Designing a minibinder for an ArpU family transcriptional regulator

The surface our binder covers is made of helices and adjoining loops, where aromatic and aliphatic side chains lie among polar and charged ones. It belongs to an ArpU family transcriptional regulator from an unclassified Paenibacillus, and the sequence shown may be one domain of that protein.

Target: MVIKKVLPEIDVKAISSVMSEIFKQYVICKCTVSNPDREQYQRDVESAVNLLADEEKDLITHKFMVSEYIKDYQVYNFMIDPPISKDTFMKIRASAFYKLAILFQERGILQL

Starting binder: SAEEESARLKAEYERLEQQLAEGDLELQESGLSEAERKAIRRKGREIIRRQAKITQVLYMIKYGAEIERLRELVRQ

Modelled complex:
């Protein structure tokens, strides 16, 4: 059985730095004086993240949505319960980044 | 001053980072009970929570001061 493919192919490794910049801007917006554009940006990021599967949302929230300085091991060894392997962390992140690339493009945050 | 507060917060962040790295090394040791592993992880999560609060304050100092400068320029 073959499904018509209507979603883009995305190299999630290639967009990793762009994802980090999107979430850095998100964290800064939460900590500074608000205006309508910053509030909308915060809502658009949050609405996209809220559409992820629970384990993807958990990973993205801990790794990217509190501080830009959180390291991978801090998330997979300490913050996720039960802890997961580095390989599992990378697979969940890749799945999350694929979905977020599409969702952020729909929101005007990212252009692929 | 904002500069003195920022420097103190950065130093505290780095001190916490050292404690967290020690906990990560402890988790790699054999012979730990599950209760001991949970205690190490709980301490680590508290350290990370404190680091996150420091980062938020550092952002408020850095970007809050920039916003106030821009408001003053517009007032002139």
């Amino acid at each position: 059985m073959v499904i018509k493919k209507v979603l883009p192919e995305i190299d999630v490794k290639a967009i990793s730095s762009v994802m980090s910049e999107i979430f850095k801007q998100y964290v800064i917006c939460k900590c500074t004086v608000s205006n309508p554009d910053r509030e909308q940006y915060q809502r658009d990021v949050e609405s996209a993240v809220n559409l992820l599967a629970d384990e993807e949302k958990d990973l993205i929230t801990h790794k990217f949505m509190v501080s830009e300085y959180i390291k991978d091991y801090q998330v997979y060894n300490f913050m996720i319960d039960p802890p997961i392997s580095k390989d599992t962390f990378m697979k969940i992140r890749a799945s999350a980044f694929y979905k977020l690339a599409i969702l952020f493009q729909e929101r005007g945050i990212l252009q692929l | 001053s904002a500069e003195e507060e920022s420097a103190r917060l950065k130093a505290e962040y780095e001190r916490l980072e050292q404690q967290l790295a020690e906990g990560d090394l402890e988790l790699q040791e054999s012979g730990l009970s599950e209760a001991e592993r949970k205690a190490i992880r709980r301490k680590g999560r508290e350290i990370i929570r404190r680091q996150a609060k420091i980062t938020q304050v550092l952002y408020m100092i850095k970007y809050g001061a920039e916003i106030e400068r821009l408001r003053e320029l517009v007032r002139q």

The binder has 76 residues and meets the target with two helices. Every structure here, and every rise, fall or lack of change in binding, is a computational estimate rather than a measurement. Each mutant is built on the current lead, the best design so far, and compared with it. Mutations are always in the binder, and target residues are identified as such.

1. Q: Rate D24N with Q76N: does the pair help, hurt or make no difference? A: It is predicted to help, and this mutant becomes the current lead. On the first helix, N24 does what D24 did, packing against target Y73 and F78 and hydrogen bonding to target N77. Position 76, in the tail, makes no lasting contact before or after. Shedding a charge beside aromatic rings may be favorable, but neither mutation is tested alone.

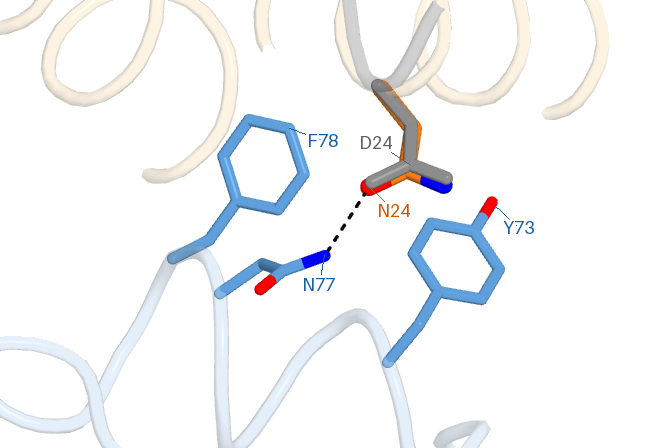
D24N beside target Y73, N77 and F78, with the old side chain gray, the new one orange and target residues blue. These views use one predicted model apiece and draw its polar contacts as dashes; only those that persist from model to model count as bonds in the text.

2. Q: Should we expect R45K to boost binding? A: No, expect essentially no change, so the lead stays. On the second helix, R45 rests against target F78 and hydrogen bonds to its backbone, whereas lysine only grazes target F78 and M79. Binder E17 gains a hydrogen bond to target Q74. The arginine's bond appears dispensable, or else compensated.

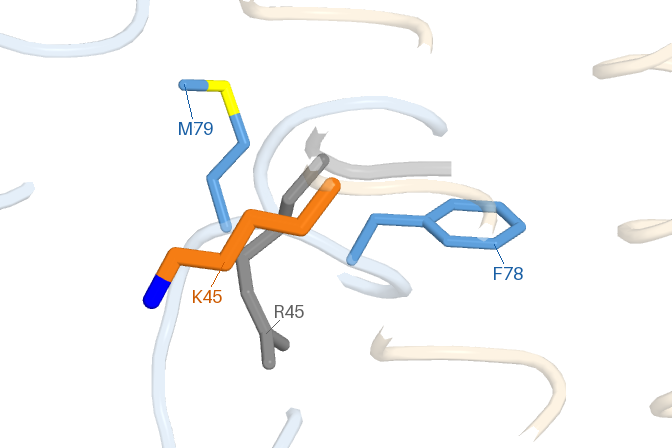
R45K near target F78 and M79.

3. Q: If we introduce I48V, does binding go down? A: Yes, it is predicted to drop sharply, and we keep the lead. In the second helix, I48 touches target Q74, F78 and M79. Valine, a carbon shorter, no longer reaches that F78 ring, and binder N24 loses it too. New hydrogen bonds to target Q74 and S67 apparently cannot make up for the looser packing in this design.

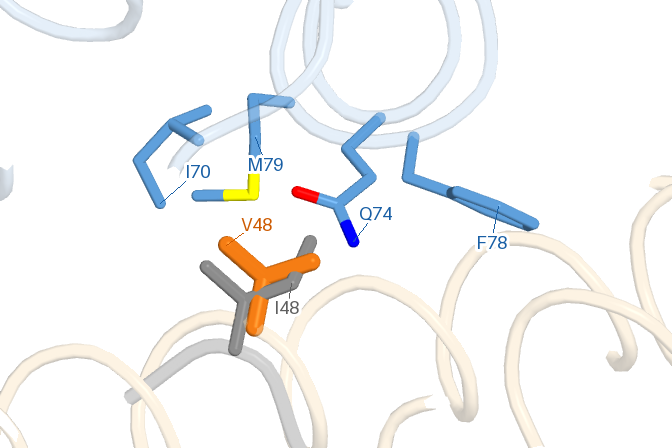
I48V among target I70, Q74, F78 and M79.

4. Q: Where does the G23L mutant stand relative to the current lead? A: Ahead in predicted binding, so it takes over. Glycine in the first helix hardly meets target F78, while leucine packs against the ring. Binder R41 also gains a salt bridge to target D81. Leucine plausibly helps both by covering a hydrophobic surface and by favoring a helix more than glycine does.

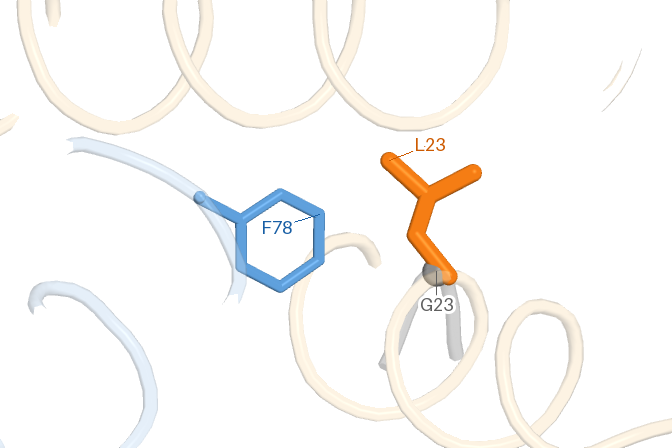
G23L next to target F78.

5. Q: Is E36D affinity-enhancing, affinity-reducing or affinity-neutral? A: Affinity-neutral in the prediction, and it is not carried forward. Neither acid makes sustained contact with the target from this spot on the second helix, so shortening the side chain while keeping its charge has little to disturb.

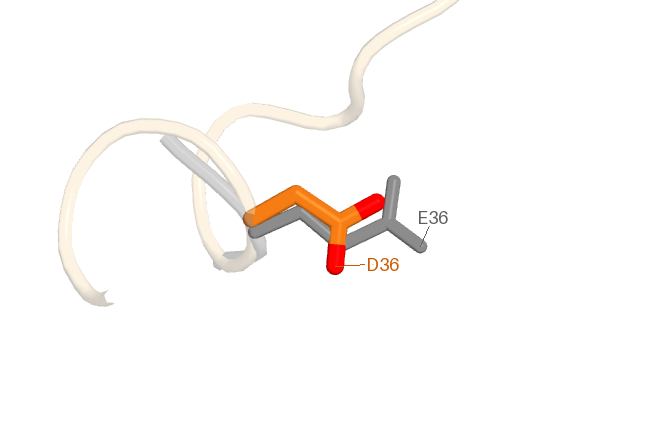
E36D, with no target residue close enough to be drawn.

6. Q: What is the net effect on binding when the current lead receives N24H? A: A large predicted loss, leaving the lead in place. Histidine still lies against target Y73 and F78 but gives up the hydrogen bond to target N77, and binder R41 loses its salt bridge to target D81. Both aspartate and asparagine reach target N77, suggesting that a compact polar group fits here better than a ring.

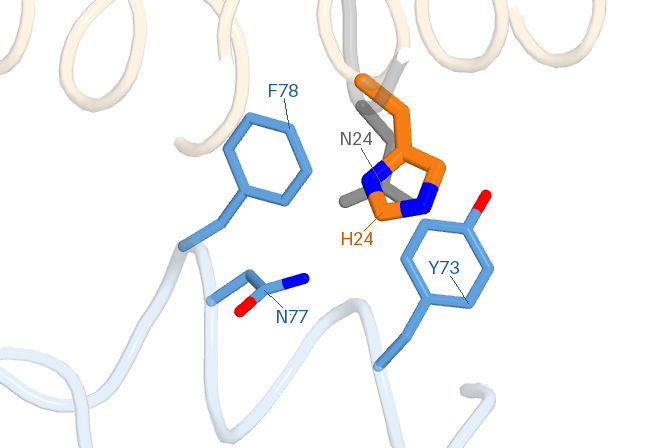
N24H beside target Y73, N77 and F78.

7. Q: Do I48V, M60R and Y63P together help, hurt or do neither? A: They hurt badly in the prediction and are set aside. V48 again loses target F78. Farther along the second helix, R60 only brushes target C31, where methionine packed, and P63 lacks the tyrosine's packing on target I28 and T32. Proline also tends to disrupt helices, though we cannot divide the blame.

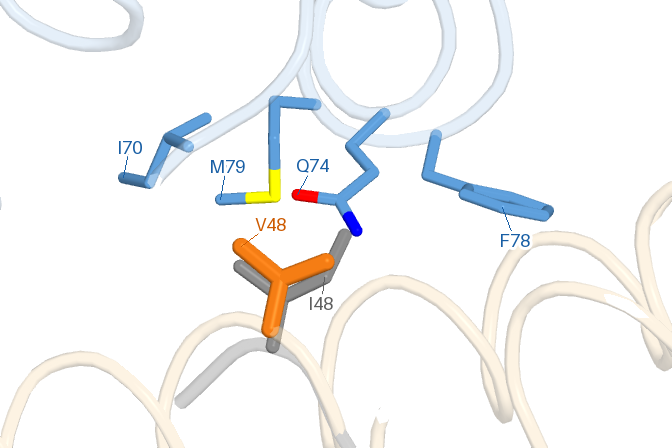
I48V, one of this mutant's changes, with target I70, Q74, F78 and M79.

8. Q: Should we expect stronger binding from L20H? A: Yes, a boost is predicted, and we have a new lead. Histidine on the first helix keeps leucine's packing against target Y73, Q74 and F78, and adds a hydrogen bond to that tyrosine. A polar ring seems well matched to this partly aromatic, partly polar patch. Elsewhere, binder Q51 gains a hydrogen bond to target Q74, while binder I48 loses touch with target F78.

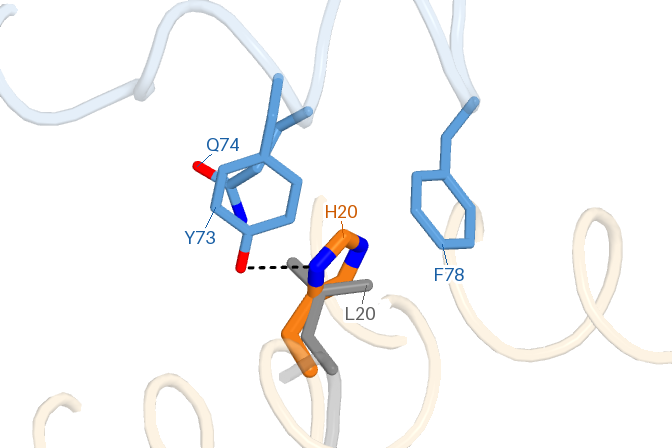
L20H against target Y73, Q74 and F78.

9. Q: If we introduce Y13F, I48V and M60R, does binding fall? A: No, it is predicted to rise, and all three mutations enter the lead. F13, on the first helix, packs on target Y69 as tyrosine did. V48 keeps target Q74 and M79 and adds I70. Where methionine now scarcely meets target C31, R60 packs against it and hydrogen bonds to its backbone.

Valine may be tolerable this time because isoleucine had already lost target F78 in this background. R60 also comes without the neighboring proline of mutant 7. Still, no single mutation can claim the gain.

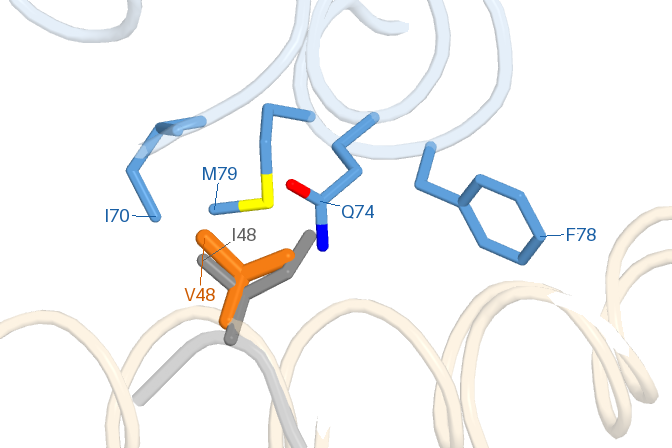
I48V in this combination, with target I70, Q74, F78 and M79.

10. Q: Where do Q56R and Y63E place a mutant relative to the current lead? A: Behind it in computed binding, so neither is kept. R56, on the second helix, touches target C31 just as glutamine did. E63 trades packing on target I28 for contact with T32, a hydrogen bond to the V33 backbone and a salt bridge with R38. Meanwhile, binder R60 stops packing on target C31. The new polar contacts may not repay the lost packing.

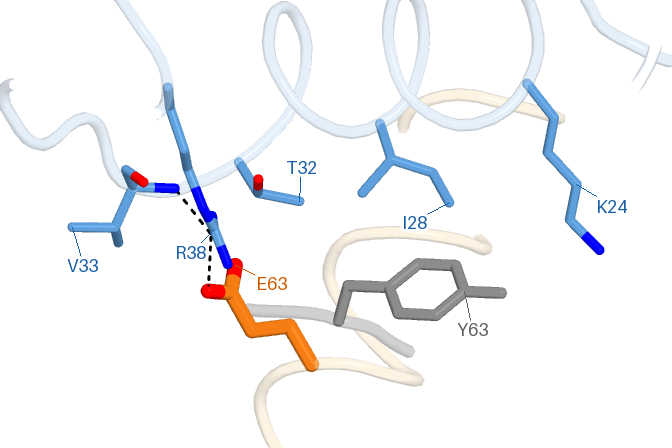
Y63E near target I28, T32, V33 and R38.

11. Q: How would you categorise H20L: affinity-enhancing, affinity-reducing or affinity-neutral? A: Strongly affinity-reducing, by prediction, so histidine stays. Leucine retains target Q74 and F78 but neither packs on nor hydrogen bonds to target Y73. The backbone of binder A21 also loses its bond to that tyrosine. This reversal supports mutant 8: histidine is favored over leucine in both backgrounds, probably through its hold on target Y73.

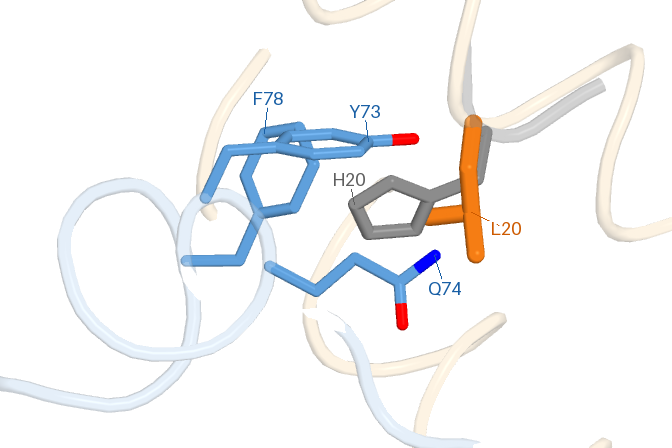
H20L against target Y73, Q74 and F78.

12. Q: What is the net effect of F13W, N24Y and Y59N? A: A large predicted loss, and the lead is unchanged. The mutant cannot be placed on the target with confidence, so its contacts are unknown. In the lead, F13 touches target Y69, N24 bonds to target N77, and Y59 on the second helix lies across target V27, I28 and E68, hydrogen bonding to the last. Enlarging the first two and shrinking the third could disrupt any of these sites.

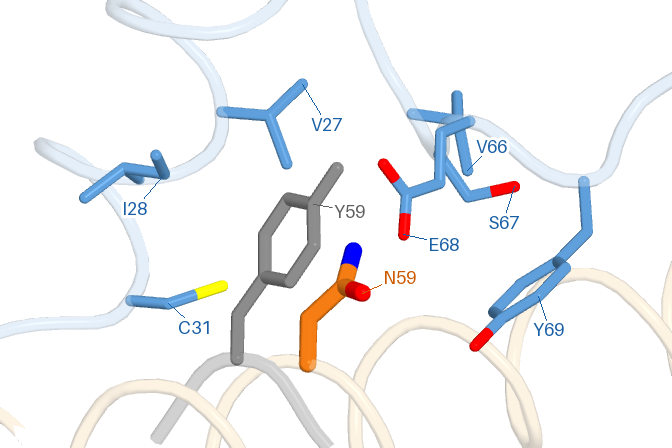
Y59N, in an uncertain pose, near target V27, I28, C31 and E68.

13. Q: Rate R45K on the current lead: helpful, harmful or neutral? A: Neutral again in the prediction, so we retain arginine. Lysine preserves its packing on target F78 and M79 and adds a salt bridge to target D81. That bridge brings no evident gain, perhaps because water competes well for charges at the edge of an interface.

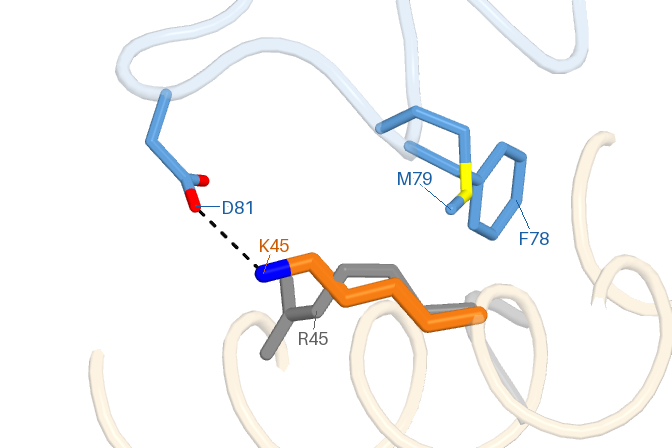
R45K with target F78, M79 and D81.

14. Q: Should we expect E17D, V48L and Y63F to boost binding? A: No, expect a decline, and the lead stands. On the first helix, the shorter D17 keeps the salt bridge to target K71 but no longer packs against it. L48 loses target I70, while F63 keeps target I28 and adds T32. Hydrogen bonds from binder A21 and Q51 also disappear. Conservative swaps can evidently unsettle the fit, though the culprit is unclear.

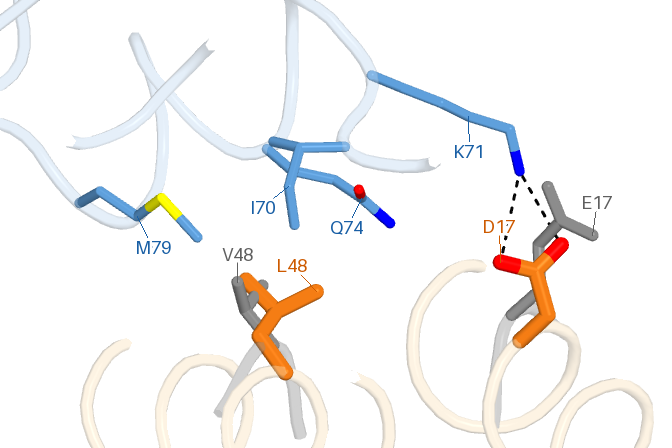
V48L and E17D with target I70, K71, Q74 and M79.

15. Q: If we introduce E17I, R45P and Y63W, does binding go down? A: Yes, it is predicted to drop, so we pass over this mutant. Uncharged I17 forfeits the salt bridge to target K71. P45 keeps target M79, loses F78 and may distort the helix. W63 packs on target I28 like tyrosine, with no new partner for its extra bulk. Binder H20 also shifts its hydrogen bond from target Y73 to Q74. Several of these changes could contribute.

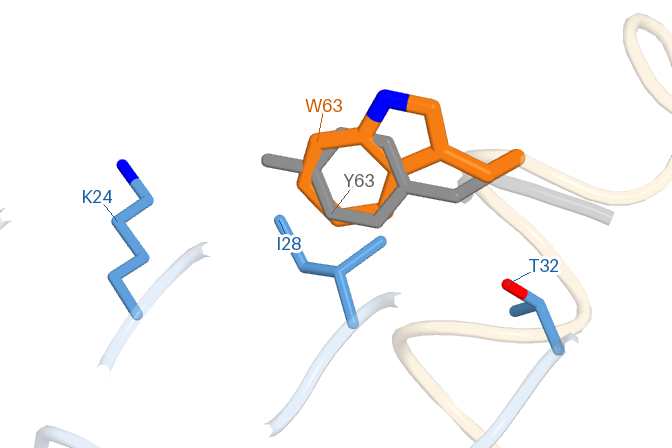
Y63W near target K24, I28 and T32.

16. Q: Where does the mutant with Y59F and R60A stand against the current lead? A: Far behind in predicted binding, and it is not adopted. F59 preserves packing on target V27, I28 and E68, but without a hydroxyl it cannot hydrogen bond to that glutamate. A60 loses both the packing and the backbone bond at target C31. These neighboring anchors probably matter, although their separate contributions are unknown.

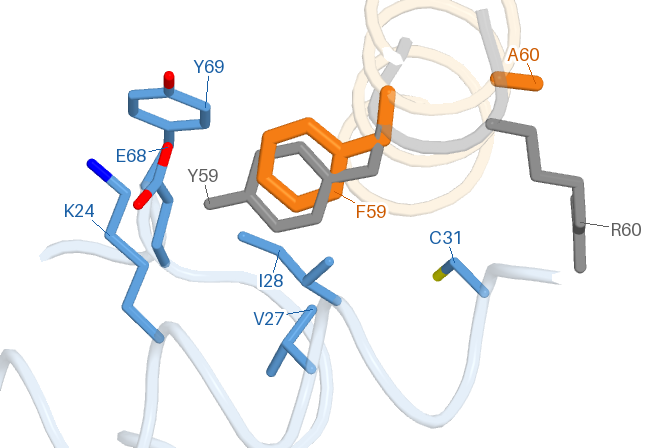
Y59F and R60A near target V27, I28, C31 and E68.

17. Q: Is R45Q with Y63L affinity-enhancing, affinity-reducing or affinity-neutral? A: Affinity-reducing in the model, so the lead holds. Q45 keeps target M79 but exchanges packing on F78 for a hydrogen bond to its backbone. L63 touches target T32 instead of I28. Reduced cover of hydrophobic side chains at either site could explain the decline.

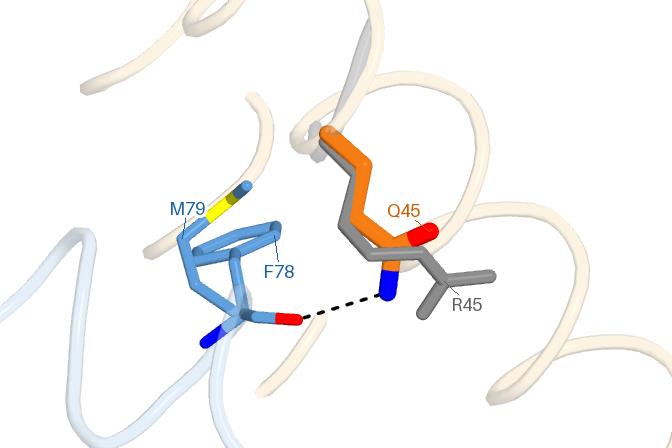
R45Q beside target F78 and M79.

18. Q: What is the net effect on binding of I67L? A: No appreciable effect is predicted, and isoleucine remains. Late in the second helix, I67 packs on target T32 and R38, while leucine packs on target V33 and R38. One similarly sized hydrophobic side chain seems to serve as well as the other.

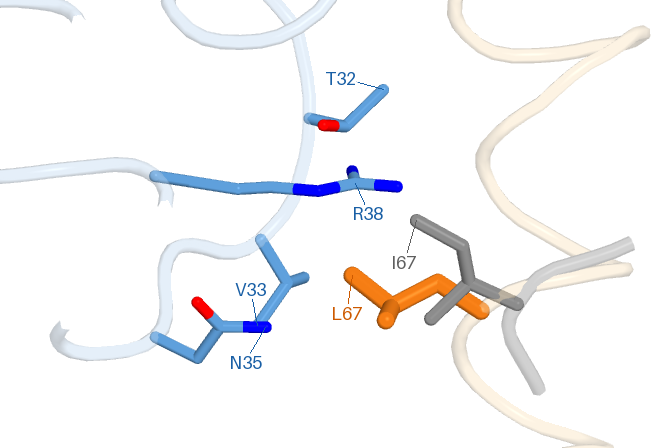
I67L near target T32, V33 and R38.

The best design overall is mutant 9, carrying Y13F, L20H, G23L, D24N, I48V, M60R and Q76N. Its predicted binding is far better than that of the starting design, and its interface is modelled with confidence.

Final binder: SAEEESARLKAEFERLEQQHAELNLELQESGLSEAERKAIRRKGREIVRRQAKITQVLYRIKYGAEIERLRELVRN

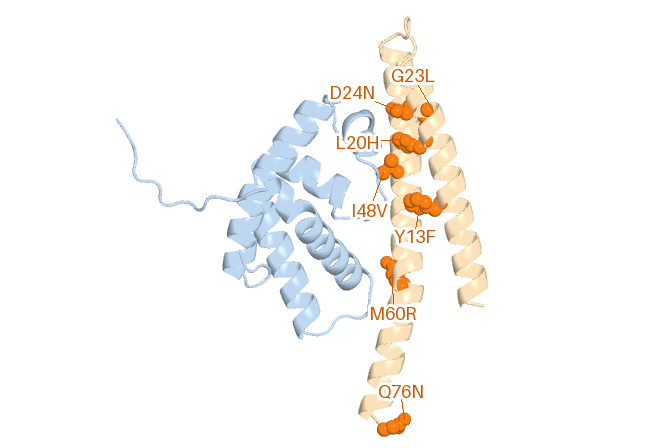
The final complex, with the target pale blue, the binder pale orange and side chains that differ from the start shown as orange spheres.

So what does this target want from a binder? The predictions most clearly favor a close fit around target Y73, N77 and F78: histidine at binder position 20 to pack and hydrogen bond, leucine at 23 to cover the phenylalanine, and a compact polar residue such as asparagine at 24. Position 48 suits a beta-branched hydrophobic side chain, with the choice of isoleucine or valine depending on the rest of the design.

On evidence from combined mutations, the predictions also favor binder Y59 and R60 for their packing and hydrogen bonds at target E68 and C31, binder E17 opposite target K71, and tyrosine at 63 against target I28. There is latitude for arginine or lysine at 45, isoleucine or leucine at 67, and either acid at 36.

The computed results argue against a ring at 24, leucine at 20 and removing the polar groups at 59 and 60 together. They also counsel caution with helical prolines and with trading established packing for a new salt bridge.